# Pairing a minibinder with a radical SAM protein

An exposed strand offers backbone hydrogen bonds, but water can satisfy those too. A binder must pair with it while fitting the greasy and charged side chains nearby. That is the problem at this site on a radical SAM protein from Defluviitalea raffinosedens. Every structure and binding outcome here is a model's prediction, and none is measured.

Target sequence: MPFKFRMSALEDIEADLIEAKNQIRLWKQHKIQRTFLTGANPFALKFDRLMAIAGLIKKYFPENQTIGCFSRITDISLKTDAELKQLAEAGYDGLTIGIETGDDEALKFMNKGYVSLDIVEQCKRLNQAGITYSFFYLTGISGEGRGEIGARLTAKVCNQIHPKLVGANMLTIFPESELYEEIKKGNWKEESEIEKYKALKTHVENLSNRQYLQLWELPMQYRFKENCQKIE

Starting binder: MERRRLRVRRVSRDGRVRTSEIEAPDSPSELIDVALELLGGRLPAQLIVHANDRGELLVIDRDGNSVLFRAAR

Predicted starting complex, target first:
Amino acid sequence: MPFKFRMSALEDIEADLIEAKNQIRLWKQHKIQRTFLTGANPFALKFDRLMAIAGLIKKYFPENQTIGCFSRITDISLKTDAELKQLAEAGYDGLTIGIETGDDEALKFMNKGYVSLDIVEQCKRLNQAGITYSFFYLTGISGEGRGEIGARLTAKVCNQIHPKLVGANMLTIFPESELYEEIKKGNWKEESEIEKYKALKTHVENLSNRQYLQLWELPMQYRFKENCQKIE
Amino acid sequence: MERRRLRVRRVSRDGRVRTSEIEAPDSPSELIDVALELLGGRLPAQLIVHANDRGELLVIDRDGNSVLFRAAR
């Protein structure tokens, strides 16, 4: 059964693609090699919808090689291996995954619905499908006194898989967040900015994947993916 | 033993680019300290760090200035 709201979304996406094509033609801009789907969580869309989007992109930008988007770990787990392989063949590549941490205590407290083992398992499924990915770690998310252990646990996850990029950001807690309310209740204490800084250093120090150690060795050259052009 | 040389690419928020070389520090974590100094920042600091599969380390401060380290050659 088709989703009523998703039919409207596809029509909007096609209209945006038509407009983008006309703007590029009018200004004689470069050929589009990569697109990036924006929005809160595009990979949460079902397989058939993602394939339809890829078809529209190919229709209007036949030179496009890859399609990137944000994904959660659970979005990957809801797709079969055959679906992931077909998405890769359709051009989906360079997923940005918000893992937040490899610290299972923090994942449980934040009610993420998965553990660090799931991160490893789902990323290996992406590798098997030929989909590359990058992900980001939030220093500070483990809470006061746990910065270094959270950093080591996250590096341990990274070292078991093959991300194209591992980013690390310092957590900012906004007054509107549930975490801010937990602080007010006394259930959780924020790491100091100094502890977050040390966690960042600990994370980098414990990345032992040979690709991330090339600075200290005579590396075999790997090509780095350039920034993608966005179609919005 | 002679240390590896790193190329350093500094990009200011307005797009100005400077390049230089440094001797690699003893450990990867020390690159974070080097980046903070090059960015003119003080602790506590808000930083974003990217480590990629090409052996590059990128550090970005809260103002959008960045430092990229990579192997020289």
């Amino acid at each position: 059964m088709p989703f009523k709201f998703r039919m409207s979304a596809l029509e909007d996406i096609e209209a945006d693609l038509i407009e983008a094509k006309n703007q590029i033609r009018l200004w004689k801009q470069h050929k589009i090699q990569r697109t990036f789907l924006t929005g809160a969580n595009p990979f949460a869309l079902k397989f058939d919808r993602l394939m339809a989007i890829a078809g529209l992109i190919k229709k209007y930008f036949p030179e496009n090689q890859t399609i990137g988007c944000f994904s959660r770990i659970t979005d990957i787990s809801l797709k079969t291996d055959a679906e992931l392989k077909q998405l890769a063949e359709a051009g989906y590549d360079g997923l940005t995954i918000g893992i937040e941490t490899g610290d299972d205590e923090a994942l449980k407290f934040m009610n993420k619905g998965y553990v660090s083992l799931d991160i490893v398992e789902q990323c290996k499924r992406l590798n098997q499908a030929g989909i590359t990915y990058s992900f980001f770690y939030l220093t500070g998310i483990s809470g006061e006194g746990r910065g270094e252990i959270g950093a080591r646990l996250t590096a341990k996850v990274c070292n078991q898989i093959h991300p194209k990029l591992v980013g690390a950001n310092m957590l900012t807690i906004f007054p509107e967040s549930e975490l801010y309310e937990e602080i007010k209740k006394g259930n959780w204490k924020e790491e100091s900015e100094i502890e977050k800084y040390k966690a960042l250093k600990t994370h980098v120090e414990n990345l032992s994947n040979r690709q991330y150690l090339q600075l200290w060795e005579l590396p075999m050259q790997y090509r780095f993916k350039e920034n993608c052009q966005k179609i919005e | 033993m002679e240390r590896r040389r790193l190329r350093v690419r500094r990009v200011s928020r307005d797009g100005r680019v400077r390049t230089s070389e440094i001797e690699a520090p003893d450990s990867p974590s020390e690159l974070i300290d080097v980046a903070l100094e090059l960015l003119g920042g003080r602790l506590p600091a808000q930083l974003i760090v990217h480590a990629n599969d090409r052996g590059e380390l990128l550090v970005i401060d809260r103002d959008g200035n960045s430092v990229l380290f990579r192997a020289a050659r």

The binder has 73 residues, so every residue numbered above that belongs to the target. Initially, the binder's third strand pairs with the target through backbone hydrogen bonds from V49 to A168 and A51 to V166. Its helix lies against Y197, K201 and E205.

## Q46->N/D53->W/E56->K/A71->G

How does Q46->N/D53->W/E56->K/A71->G rate as a modification? Harmful to binding, the model predicts. Loop residue D53 has a salt bridge and backbone hydrogen bond with K164, and tryptophan keeps neither. Shortening Q46 loses its hydrogen bond to E193, and the binder shifts. These polar losses probably matter more than positions 56 and 71, which only graze the target.

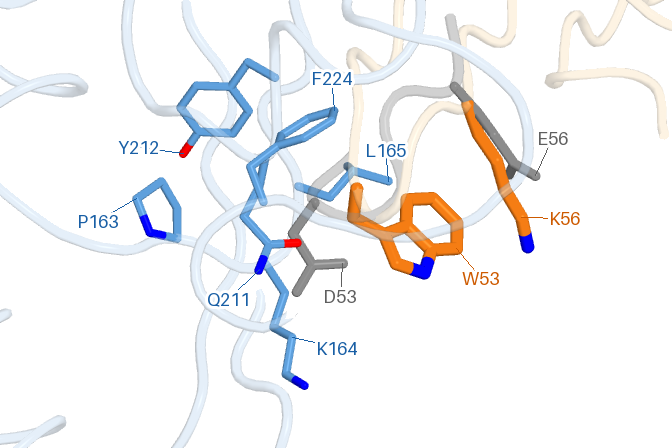
D53->W and E56->K near K164, Q211 and F224, with old side chains gray, new ones orange and target residues blue. The close-ups each come from a single predicted structure, whose polar contacts are dashed; the text counts only contacts that most of the models share.

## I32->T/V49->M

With I32->T/V49->M, would the binder hold on more firmly? No, far less firmly in the prediction, which finds no reliable placement. Threonine puts a hydroxyl where the helix's I32 rests against Y197 and K201. Methionine replaces a compact, strand-favoring valine beside L200. Either could be responsible.

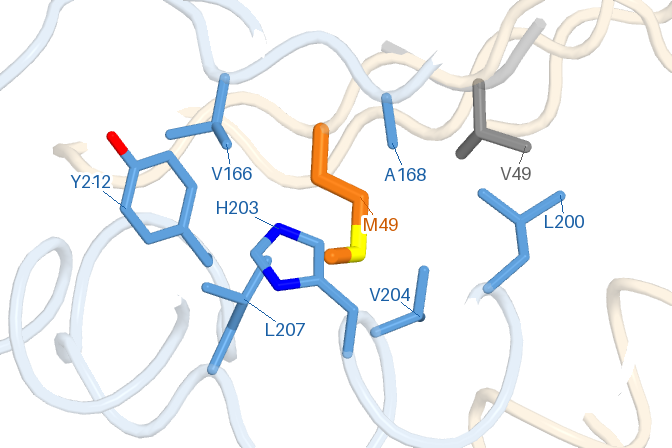
V49->M, overlaid on the earlier pose, near A168, L200 and V204.

## I32->V/H50->L/A51->V/N52->S

Does I32->V/H50->L/A51->V/N52->S make a better or worse binder? A much worse one is predicted, with no dependable complex. Besides trimming the helix residue, it rewrites three consecutive strand positions: H50 against F136 and L165, A51 paired with V166, and N52 against L165. This variant alone cannot apportion blame.

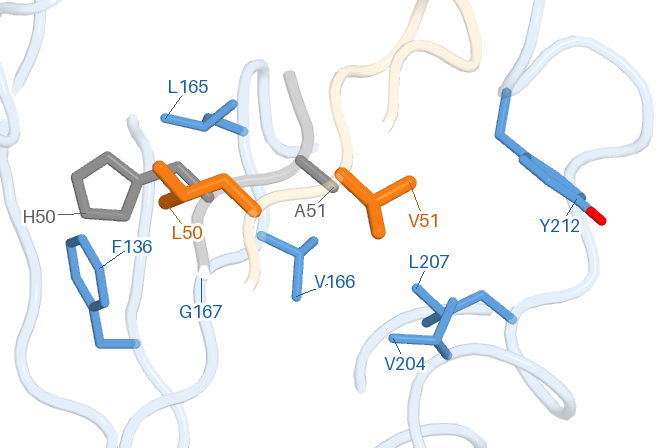
A51->V and H50->L near F136, L165, V166 and L207.

## D26->Y/P28->G

Is the D26->Y/P28->G variant expected to keep, gain or lose binding? It is expected to lose binding. Early in the helix, P28 rests against E205 and W216, whereas glycine merely brushes V204. S29 also loses a hydrogen bond to E205. The loop's new tyrosine only skims W216 and its neighbors, apparently too little to replace proline's rigid ring.

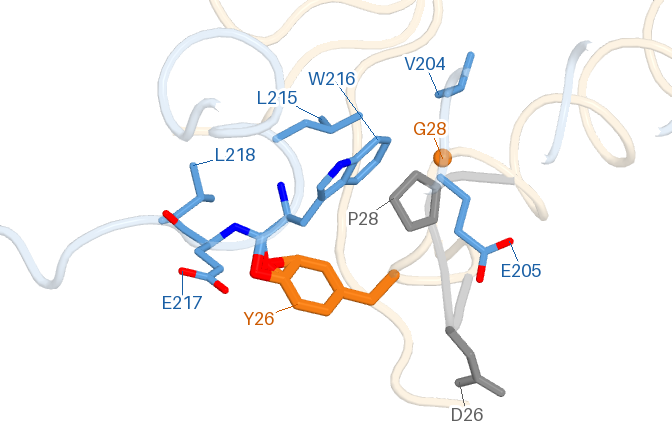
P28->G and D26->Y near V204, E205 and W216.

## I32->V/A51->V

Is I32->V/A51->V likely to be harmful? No, it is predicted to help, and this becomes the best design so far. V32 still meets Y197 and K201. V51 keeps the backbone bond to V166 and adds contact with L207 and Y212, plausibly filling hydrophobic space that alanine leaves empty. Both replacements appear in the earlier four-part variant, which points to H50->L, N52->S or both as the trouble there.

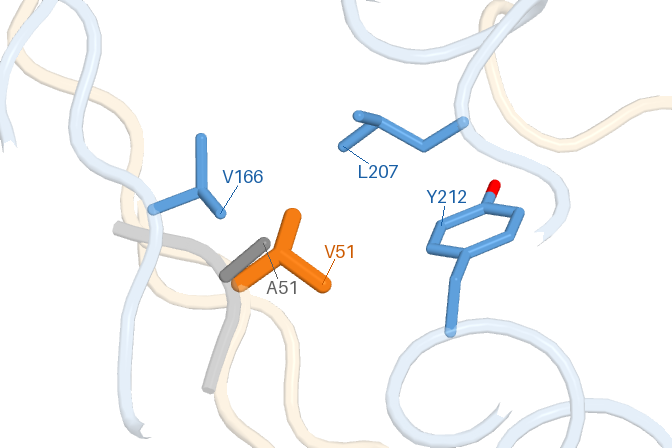
A51->V near V166, L207 and Y212.

## I48->T/L68->F

How should we rate I48->T/L68->F? Predicted binding is about unchanged, so neither is carried forward here. On the pairing strand, threonine trades isoleucine's nonpolar contact with N169 for a hydrogen bond, while a few contacts elsewhere fade. Position 68 has no lasting target contact either way.

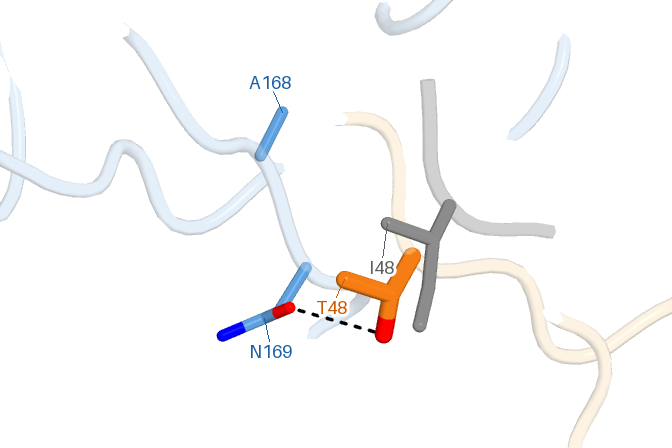
I48->T near A168 and N169.

## H50->L/N52->D

Would H50->L/N52->D tighten the grip? No, the modelled grip is far weaker. Leucine keeps the contacts with F136 and L165 and adds G167, but D52 retains only glancing contact with L165, and the binder shifts. A charge beside that leucine may be costly, although the replacement at 50 could also contribute.

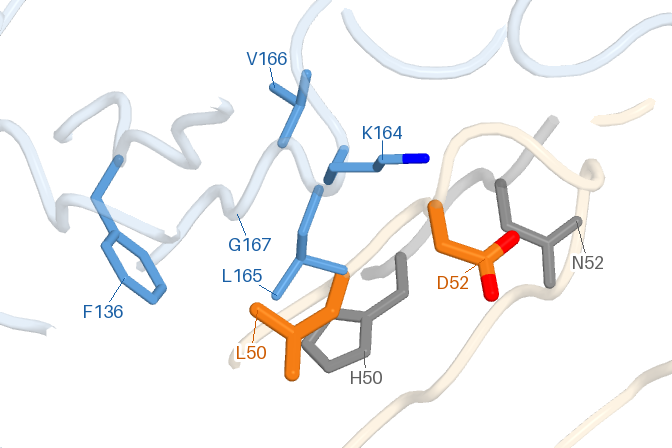
H50->L and N52->D near F136, K164 and L165.

## L47->M/R73->K

Is the binder better or worse with L47->M/R73->K? Worse, by prediction. On the pairing strand, methionine keeps leucine's contact with Y197 and also reaches L200, while terminal residue 73 stays off the interface. R4 loses a hydrogen bond to the E217 backbone and D53 loses contact with Q211, but the local contacts do not explain the decline.

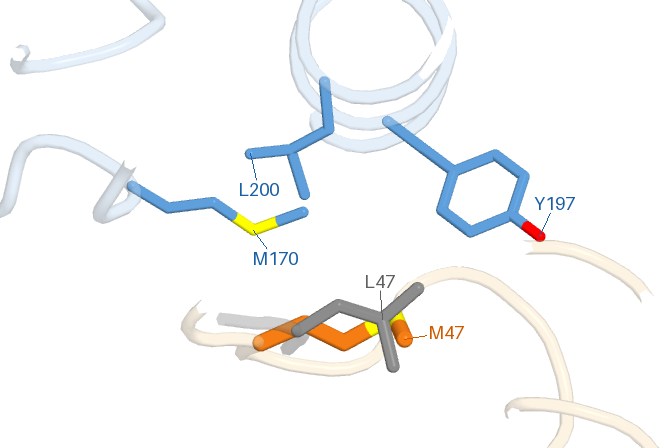
L47->M near M170, Y197 and L200.

## V32->P/L36->V/N52->Q/A71->M

Should V32->P/L36->V/N52->Q/A71->M keep, gain or lose binding? A large loss is predicted, and the binder finds no settled position. Proline lacks the backbone NH that a helix needs, so it may distort the face where V32 and L36 meet Y197. Larger side chains beside L165, at 52, and P219, at 71, are further suspects.

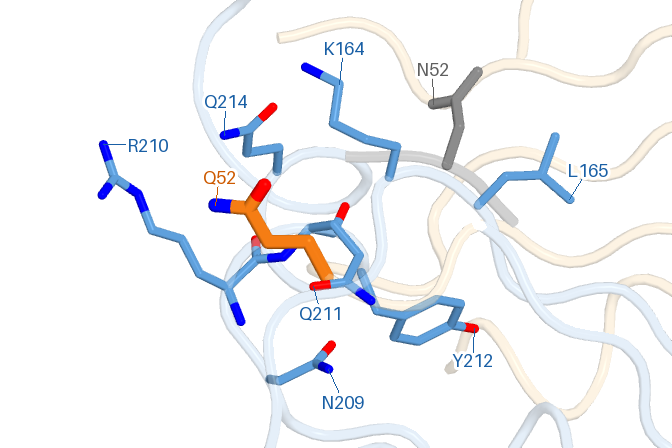
N52->Q, overlaid on the earlier pose, near K164, L165 and Q211.

## L31->Q/V32->I/H50->K/V51->A

Is L31->Q/V32->I/H50->K/V51->A likely to hurt? Yes, the predicted harm is large. A51 gives up L207 and Y212, and Q31 loses the helix's light touch on L215. K50 still meets F136 and L165, but brings a charge to that greasy surface. The binder shifts, and although I32 reaches V204, the drop suggests more than simply undoing the two valines.

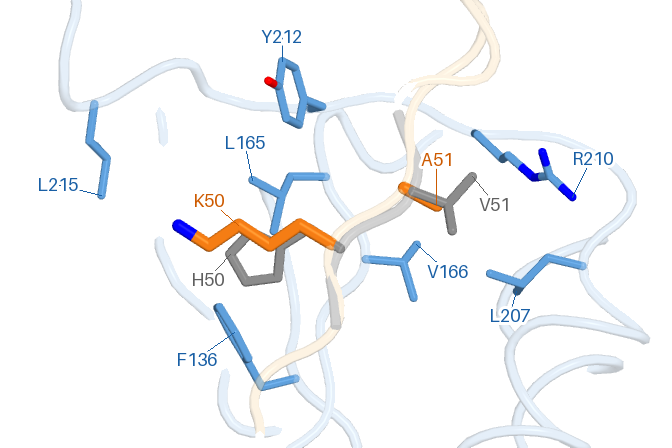
V51->A and H50->K near F136, L165, L207 and Y212, with the old binder overlaid on the new pose.

## P28->Y/S29->N/L43->M/F69->M

What rating does P28->Y/S29->N/L43->M/F69->M earn? Very harmful, the model predicts, with no trustworthy docking. It replaces P28 against W216, S29 with its hydrogen bonds to E205, L43 against Y197 and the peripheral F69. Larger side chains may fit poorly at the start of the helix, though none is tested alone.

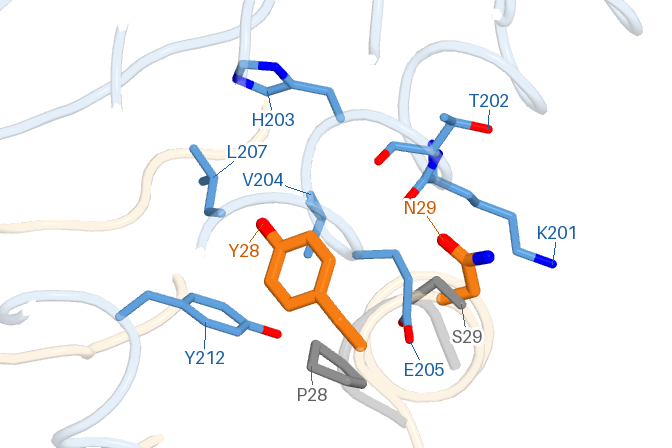
S29->N and P28->Y, overlaid on the earlier pose, near K201, V204 and E205.

## L6->W/S27->N/N52->I/R54->Q

Would L6->W/S27->N/N52->I/R54->Q give a firmer hold? No, a far weaker one is predicted, without a credible arrangement. Beforehand, L6 meets L215, N52 meets L165, R54 meets Y222, and S27 grazes E205 and W216. Every variant that replaces N52 fares badly, but always alongside other replacements.

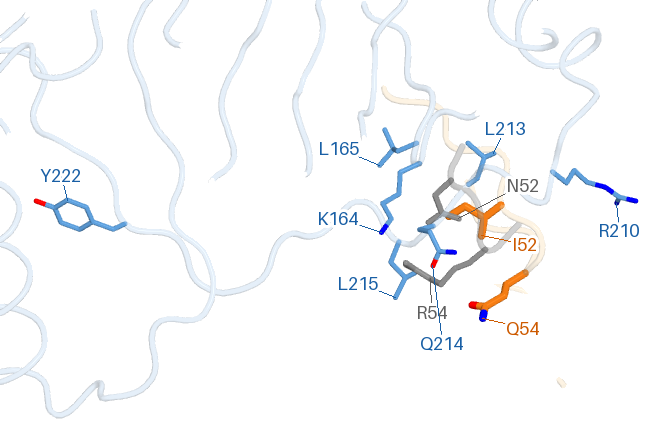
N52->I and R54->Q near K164, L165 and Y222.

## A45->K/I48->T/L68->F/A71->L

Does A45->K/I48->T/L68->F/A71->L leave a better or worse binder? A predicted better one, which becomes the best design so far. The loop's K45 lies against E193, an opposite charge, while L71 on the fifth strand meets L215 instead of P219. T48 hydrogen-bonds to N169, and F68 stays off the interface. As the binder shifts, L43 reaches E193 and I194, and Q46 bonds to the M170 backbone. Since I48->T/L68->F is neutral by itself, the gain probably needs K45, L71 or both.

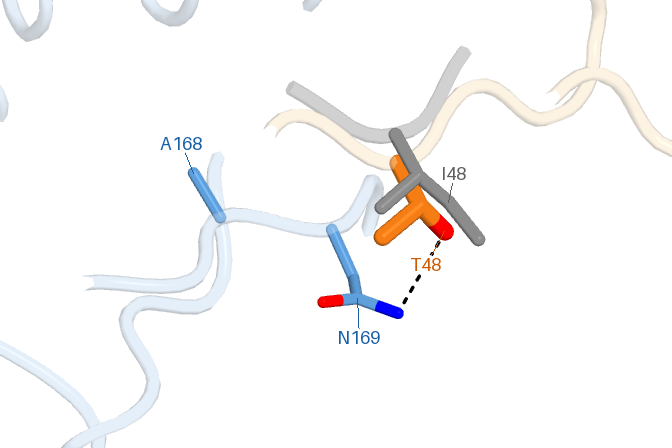
I48->T near A168 and N169.

## S27->M/P44->K/Q46->A/V51->Y

Will S27->M/P44->K/Q46->A/V51->Y keep, gain or lose binding? It is expected to lose heavily, with no convincing complex. Alanine cannot make Q46's side-chain hydrogen bonds, here to M170 and T172, and tyrosine may be too large for V51's space between V204 and L207. Loop residues S27 and P44 make only faint contacts beforehand.

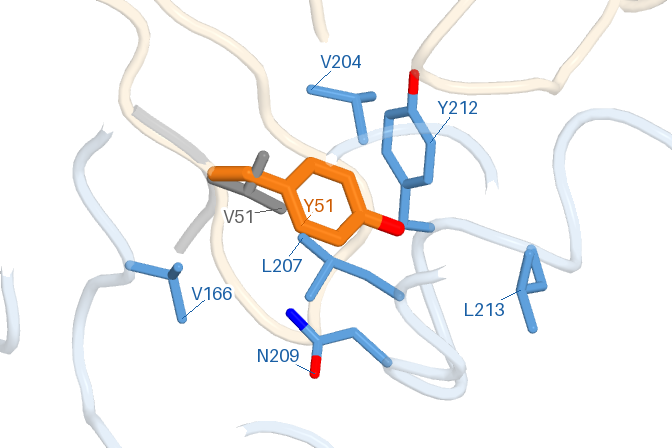
V51->Y, overlaid on the earlier pose, near V166, V204 and L207.

## R4->V/A24->D/P28->K/V51->K

Is R4->V/A24->D/P28->K/V51->K likely to do damage? Yes, severe damage is predicted, and the binder's placement becomes uncertain. Lysines replace P28, now against V204, E205, Y212 and W216, and V51, against V204 and L207. Burying charges in these largely hydrophobic spots is a plausible cause, since loop residues R4 and A24 have little or no target contact.

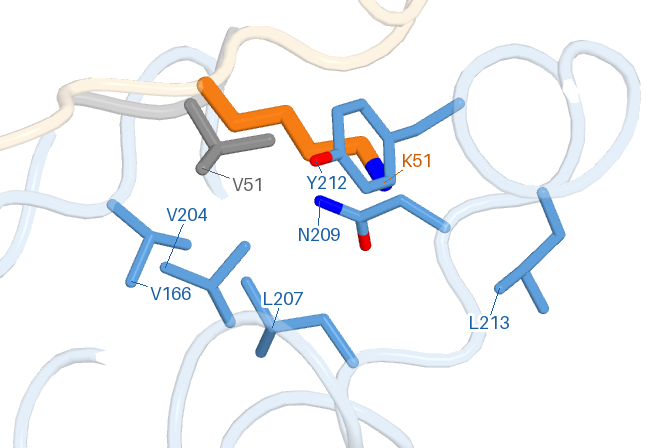
V51->K, overlaid on the earlier pose, near V204, L207 and Y212.

## K45->A/H50->L

How does K45->A/H50->L rate? Harmful, according to the prediction. Alanine gives up most of the contact with E193. L50 touches F136 and G167 as well as L165, yet the binder shifts, parting L43 from E193 and L47 from L200. Either replacement may be responsible, but leucine's extra contacts evidently do not bring a net gain.

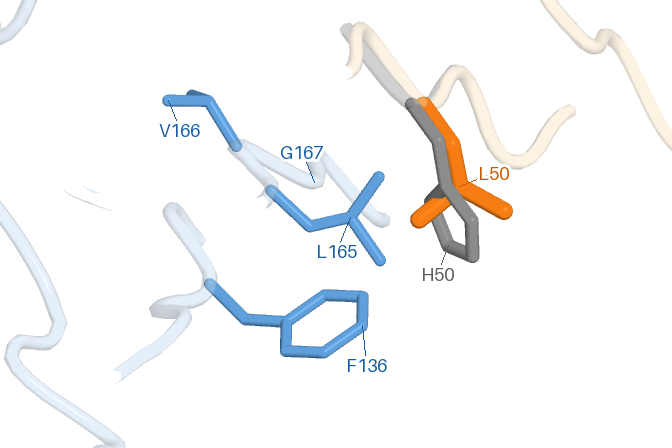
H50->L near F136, L165 and G167.

## What this target wants

The best design overall carries I32->V/A45->K/I48->T/A51->V/L68->F/A71->L. It is predicted to bind better than the start, with a confidently modelled interface.

Final binder: MERRRLRVRRVSRDGRVRTSEIEAPDSPSELVDVALELLGGRLPKQLTVHVNDRGELLVIDRDGNSVFFRLAR

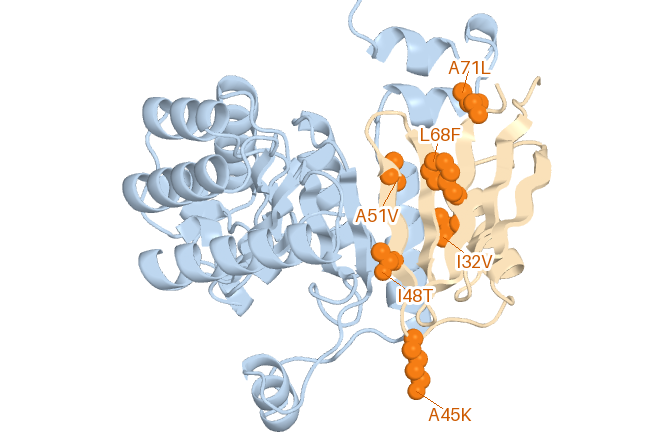
The final complex, with the target pale blue, the binder pale orange and side chains that differ from the start as orange spheres.

The predictions favor a strand paired with V166 and A168, using compact valines at 49 and 51 against L200, V204 and L207. They favor keeping H50 and N52, with D53 as an acid for K164. Position 48 accepts isoleucine or threonine.

On the helix, they favor rigid P28, small polar S29 for E205, nonpolar residues at 32 and 36 against Y197, and D33 for K201. At the edges, they favor Q46's hydrogen bonds, lysine at 45 near E193 and leucine at 71 against L215.

They disfavor bulk or charge at 28 and 51, proline within the helix, and leucine or lysine at 50. Because every variant combines replacements, these preferences for individual positions remain inferences.